User: The target is a bacterial DUF4440 domain-containing protein: MDTATNAILDDLVAAFYTAFTNKDGMKPNVAIIYQLFIPEGMIIKNTDAAPVVYSLQQFIEPREKLLTDGALVDFEEAETSSVTEIFGNIAHRFSLYRKSGVLSGERFETEGMKTMQFIYTPNGWRFCSVAWNDEKSGVTIPEKYRNR

The starting design is a 93-residue minibinder: ERIALDRSDPRLPALIRNLEFLEAFALTKEDAEFFASLIADAKRGELPPETERREMKGGESVAIERRPDGLVDVHLEIDGNPGTLTLEDLRYR

In silico complex, binder last:
């Protein structure tokens, strides 16, 4: 697929990660997530024994409160490497991210992987799903995905 | 045996706020009720005794740990992100 499509997907992914940023007093813009996804979109936390499947509303609302009410501050999440494959009007991306912040006075820094699915719609490219897992003991990010 | 918190500790409002966020993440009535009870205790300047990690259906968790030096750590986990708030147990000192 062409360079223009790849740039659009990069912009979607950057907007997704940036939506949650409240570092340096920035105001998060979590409502943008509704515009980045198809309405039927899902976000999946698969970091523990069982997956948790969120609708967009279920994902956005508690996190908007968390980022604006002072409990989680200096939060930043960004993509550091990815692999993207595009076929016509469908695409997927395996995204390596780094996140950091201060939760209740404790600083954390974690890396992980998100798997992202995209489709082209009459309104342009949109996410249809994102699932993620954090790196931890026993779940190590393969070297082939680092620094790509 | 219950932990007695200093009601004037500037960290107590932060603890209450964090517990309220955990309550908002709850996916079941049972998890929401657990955190509502903990919030009520904290507003009274109390915490239950030291607990094993209590994990909600969504994976968010809390644990209360008494330290030998009379401090109390409240360990939180939200979206896999750890947080720890340390307070004094007035009964110890």
């Amino acid at each position: 697929m062409d360079t223009a499509t790849n740039a659009i997907l990069d912009d979607l992914v950057a907007a997704f990660y940036t939506a949650f940023t409240n570092k340096d007093g920035m105001k998060p813009n979590v409502a943008i997530i509704y515009q980045l996804f198809i309405p039927e979109g899902m976000i999946i936390k698969n970091t523990d024994a069982a997956p948790v499947v969120y609708s967009l509303q279920q994902f956005i609302e508690p996190r908007e409160k968390l980022l604006t009410d002072g409990a989680l501050v200096d939060f930043e999440e960004a993509e550091t490497s990815s692999v993207t494959e595009i076929f016509g009007n469908i695409a997927h991306r395996f995204s390596l991210y780094r996140k950091s912040g201060v939760l209740s006075g404790e600083r954390f820094e974690t890396e992980g992987m998100k798997t992202m699915q995209f489709i082209y719609t009459p309104n342009g490219w949109r996410f249809c799903s994102v699932a993620w897992n954090d790196e931890k003991s026993g779940v190590t990010i393969p070297e082939k995905y680092r620094n790509r | 045996e219950r932990i007695a918190l200093d009601r004037s500790d500037p960290r107590l409002p932060a603890l209450i706020r964090n517990l309220e966020f955990l309550e908002a993440f709850a996916l079941t009535k049972e998890d929401a009720e657990f955190f509502a009870s903990l919030i009520a205790d904290a507003k009274r300047g109390e915490l239950p005794p030291e607990t094993e990690r209590r994990e909600m259906k969504g994976g968010e968790s809390v644990a209360i740990e008494r330290r030998p030096d009379g401090l109390v750590d409240v360990h939180l986990e939200i979206d896999g992100n750890p947080g720890t708030l340390t307070l004094e147990d007035l009964r110890y000192r």

Where do they meet?

Advisor: The binder's first helix lies against target Pro62, Arg63, Lys65 and Leu66. Its strands and loops reach the target's hydrophobic Leu103 and Phe108, while binder Glu60 and Asp79 form salt bridges with target Lys45 and Arg63, respectively. All structures and binding changes here are computed, with no measurement to confirm them.

User: With this design as the parent, what does N18L+G58S do?

Advisor: It is predicted to impair binding. In the parent, helical Asn18 hydrogen-bonds to target Ser104, and the loop backbone at Gly58 to target Lys45. Leucine's side chain cannot hydrogen-bond, and serine may restrict the loop, but the mutant cannot be placed reliably, so the cause stays open.

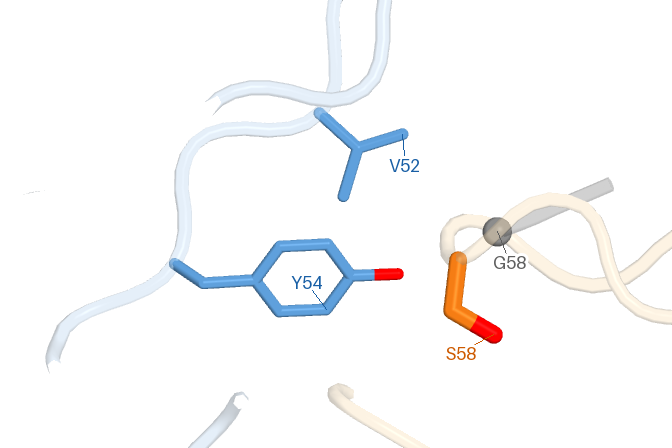
G58S near target Val52 and Tyr54, with the old side chain gray, the new one orange and target residues blue. Throughout, dashed lines are the polar contacts of just the one model drawn; the description keeps to bonds found in a majority of the models.

User: And G80D+N81I?

Advisor: This mutant is inferior by the score. The parent's loop residue Gly80 grazes target Lys45 and Asp134, while Asn81, on the fourth strand, hydrogen-bonds to target Lys99 and rests on Phe108. No dependable bound structure emerges, and neither edit can be blamed alone.

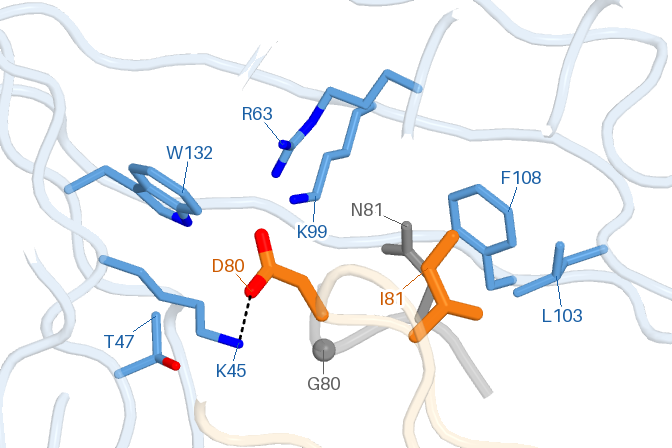
G80D+N81I with target Lys45, Thr47, Lys99, Leu103 and Phe108.

User: What about F21V, in the first helix?

Advisor: It is computed to be highly favorable and becomes the parent. Phe21 touches target Lys65, Leu66, Asp69 and Ala71, whereas valine keeps only Lys65 and Leu66. Binder Ala24 now meets target Pro62, although the hydrogen bonds to target Lys99 disappear, as does binder Pro82's contact with Phe108. The smaller side chain may let the helix seat more comfortably.

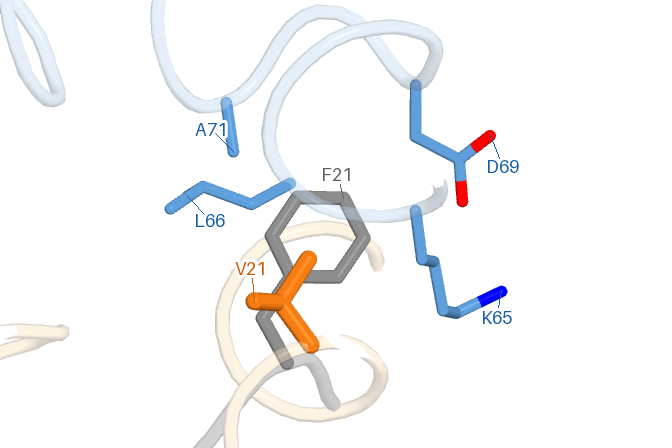
F21V with target Lys65, Leu66, Asp69 and Ala71.

User: How does A24F fare, a turn along that helix?

Advisor: The prediction is impaired binding. Alanine touches target Pro62, and phenylalanine adds Glu61 and Lys65. Meanwhile, binder Arg17 moves its hydrogen bond from the backbone of target Asp69 to that of Gly70, suggesting that the ring nudges the helix aside.

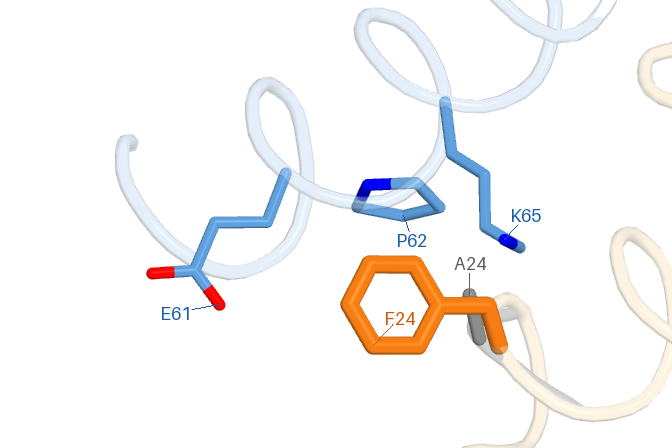
A24F with target Glu61, Pro62 and Lys65.

User: What does N81I do by itself?

Advisor: It is superior by the score and is carried forward. In this parent, Asn81 rests on target Phe108 but already lacks its bond to Lys99. Isoleucine contacts both Leu103 and Phe108, plausibly covering this hydrophobic patch with no hydrogen bond to sacrifice.

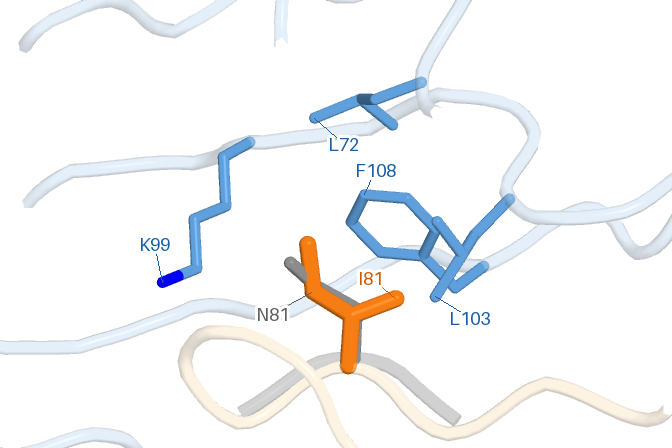
N81I with target Leu72, Lys99, Leu103 and Phe108.

User: And G83R, on the same strand?

Advisor: Binding is predicted to be greatly impaired. Glycine only brushes target Leu103 and Glu106. Arginine hydrogen-bonds to their backbones and lies against Ser104, but binder Ile78 loses target Leu103, and binder Leu85 loses Ser104. The long side chain seems to displace more useful packing.

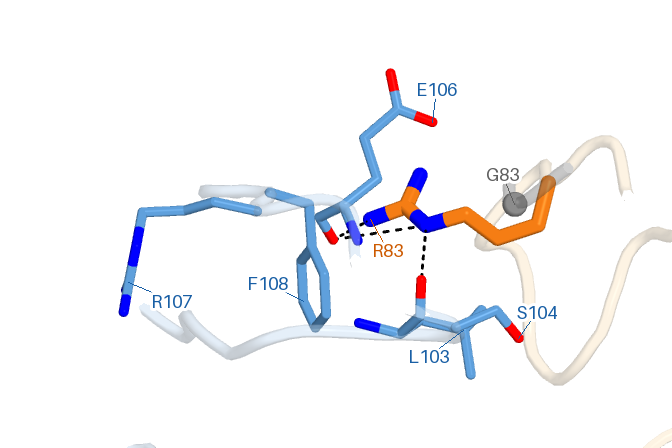
G83R with target Leu103, Ser104 and Glu106.

User: What happens with V21E?

Advisor: The mutant is far inferior by the score. Glutamate keeps valine's contacts with target Lys65 and Leu66 and adds Ala71, but brings a negative charge near target Asp69. Binder Arg17 also loses its hydrogen bond there. Repulsion and partial burial of the charge are likely costs.

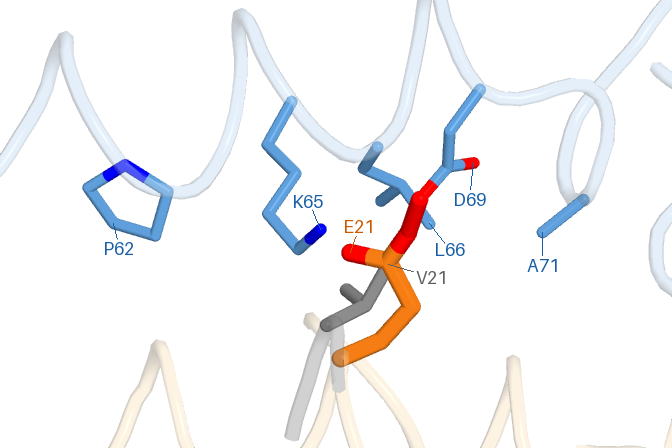
V21E with target Lys65, Leu66, Asp69 and Ala71.

User: How about A24L?

Advisor: It is computed to be strongly unfavorable. Leucine retains alanine's contact with target Pro62 and extends to Lys65. Together with A24F, this suggests there is little room here, though size alone cannot explain why leucine fares worse than phenylalanine.

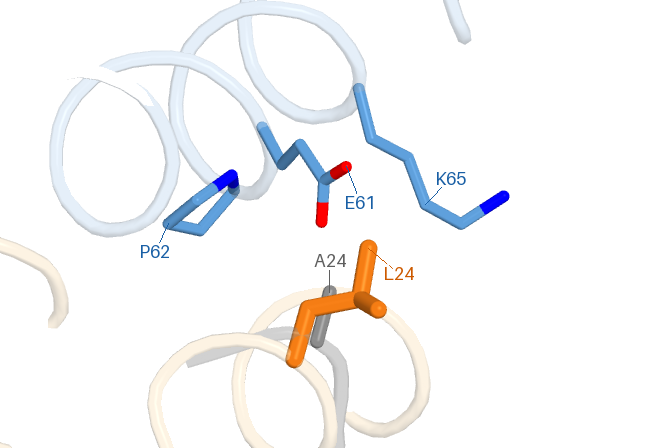
A24L with target Glu61, Pro62 and Lys65.

User: What comes of L27M+I81W?

Advisor: The pair is predicted to impair binding. In a binder loop, methionine keeps Leu27's contact with target Tyr54 and adds Val52. Tryptophan stays on target Phe108 and reaches Leu72, Phe75 and Lys99, but gives up Leu103. That loss may matter, although either edit could be responsible.

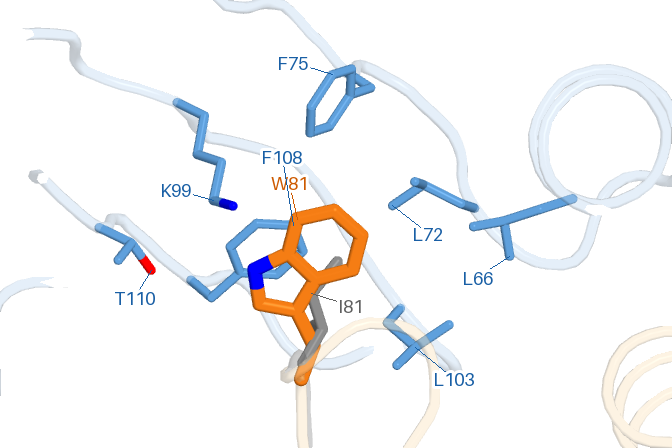
I81W with target Leu72, Phe75, Lys99, Leu103 and Phe108.

User: And E55Y, on the first strand?

Advisor: It is essentially level by the score, so the parent stays. Glu55 sits near the like charge of target Asp48, while tyrosine makes no lasting contact. Removing that repulsion apparently offers little, perhaps because water already screens it.

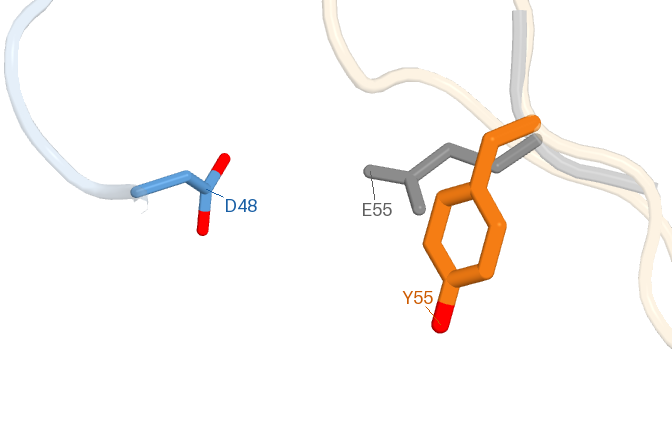
E55Y with target Asp48.

User: What is the effect of A24D+F25Y?

Advisor: It is computed to be very unfavorable. The parent's Ala24 meets target Pro62, and its Phe25 lies across Pro62, Arg63 and Leu66. The mutant has no trustworthy placement. Burying a carboxylate or a hydroxyl on this snug helix face could be costly, but their effects cannot be separated.

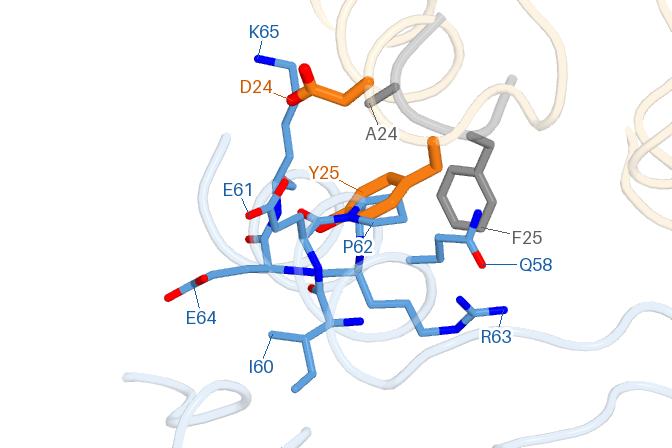
A24D+F25Y laid onto the parent's pose, near target Glu61, Pro62, Arg63 and Lys65.

User: How does E20Y compare?

Advisor: It is far inferior by the score. Glu20, in the binder's first helix, only skims target Lys65, and the mutant's binding position is uncertain. Losing a charge attraction might contribute, but the contacts do not explain so large a drop.

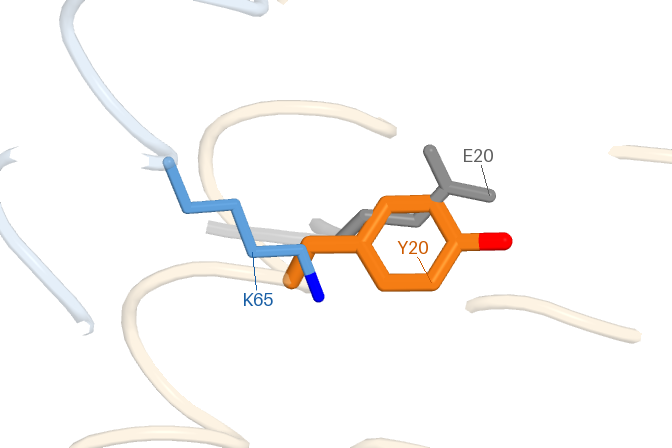
E20Y with target Lys65.

User: What about E55M+G58N?

Advisor: These edits are predicted to impair binding severely. Methionine removes the charge near target Asp48 and finds no stable partner. Asparagine loses Gly58's backbone hydrogen bond to target Lys45, and binder Leu27 leaves target Tyr54, while binder Ala24 slips from Pro62 to Lys65. Since E55Y is neutral, a loop distorted by losing glycine is the likelier cause, though unproven.

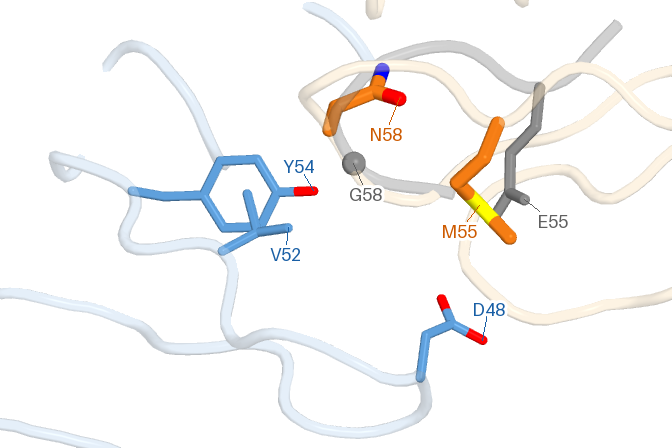
E55M+G58N with target Asp48, Val52 and Tyr54.

User: And R54H+G80D?

Advisor: This mutant is predicted to improve binding and becomes the parent. Neither arginine nor histidine at position 54, on the first strand, holds a target contact. Gly80 has none in the preceding parent either, but aspartate hydrogen-bonds to target Thr47, despite the nearby negative Asp134. That bond may explain the gain, though the edit is not isolated. G80D+N81I is unfavorable in the starting design, yet both are now present, so the surrounding sequence appears to matter.

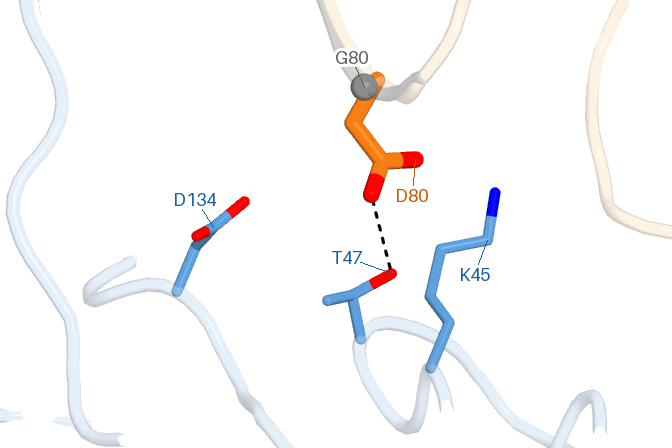
G80D with target Lys45, Thr47 and Asp134.

User: What does F25L+D80E do?

Advisor: By the score, it is much inferior. The mutant cannot be positioned with confidence, so its contacts are unknown. Leucine may cover target Pro62, Arg63 and Leu66 less fully than Phe25 does, and the longer glutamate may miss target Thr47 or approach Asp134 too closely.

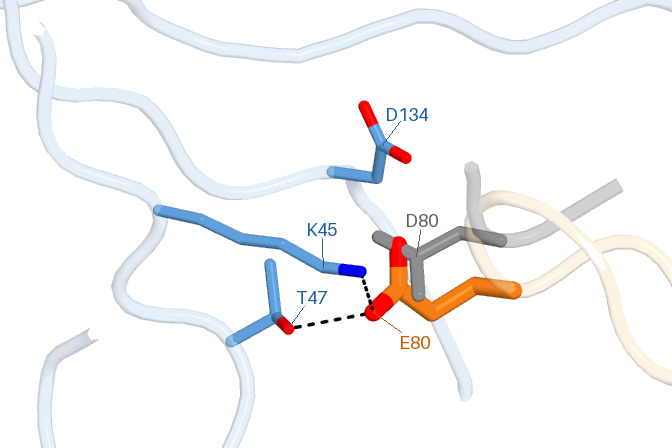
D80E with target Lys45, Thr47 and Asp134.

User: How does N18H fare?

Advisor: It is computed to be about neutral and is not kept. Histidine preserves asparagine's hydrogen bond to target Ser104 and adds packing against Ala71, while binder Arg17 loses packing against target Asp69 and Gly70. These changes may cancel.

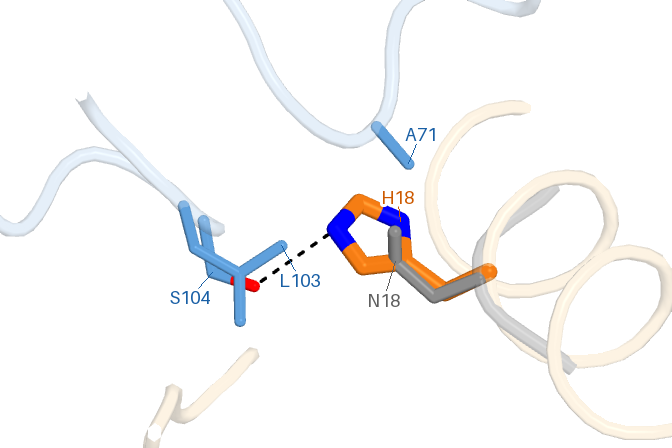
N18H with target Ala71, Leu103 and Ser104.

User: Which design is best overall?

Advisor: The one carrying F21V+R54H+G80D+N81I, which is far superior to the start by the score and has a confidently predicted interface: ERIALDRSDPRLPALIRNLEVLEAFALTKEDAEFFASLIADAKRGELPPETERHEMKGGESVAIERRPDGLVDVHLEIDDIPGTLTLEDLRYR

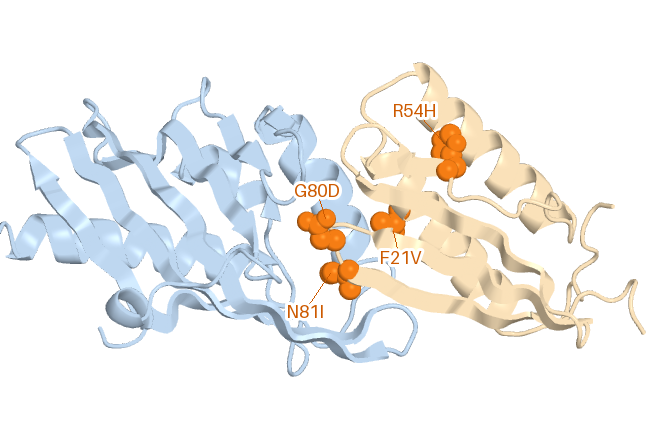
The final complex, with the target pale blue, the binder pale orange and side chains that differ from the start as orange spheres.

User: What does this target want from a binder?

Advisor: The predictions favor a closely fitting, nonpolar helix face against target Pro62 through Leu66: compact Val21, small Ala24 and probably aromatic Phe25, which is only changed in pairs. They also favor branched hydrophobic side chains at binder positions 78 and 81, with Ile78 on target Leu66 and Leu103, and Ile81 on Leu72, Leu103 and Phe108. Binder Leu27 adds packing against target Tyr54.

Polar contacts surround this core. Binder Arg17, Asn18 and Asp80 hydrogen-bond to the target's Asp69 backbone, Ser104 and Thr47, respectively. Binder Gly58 and Glu60 hold target Lys45, and binder Asp79 pairs with Arg63.

On the binder, the predictions argue against bulk at 24 or 83, phenylalanine or a negative charge at 21, tyrosine at 20 and, less certainly, replacing Gly58. Extra contacts alone are a poor guide, since larger side chains here often touch more of the target while predicted binding weakens.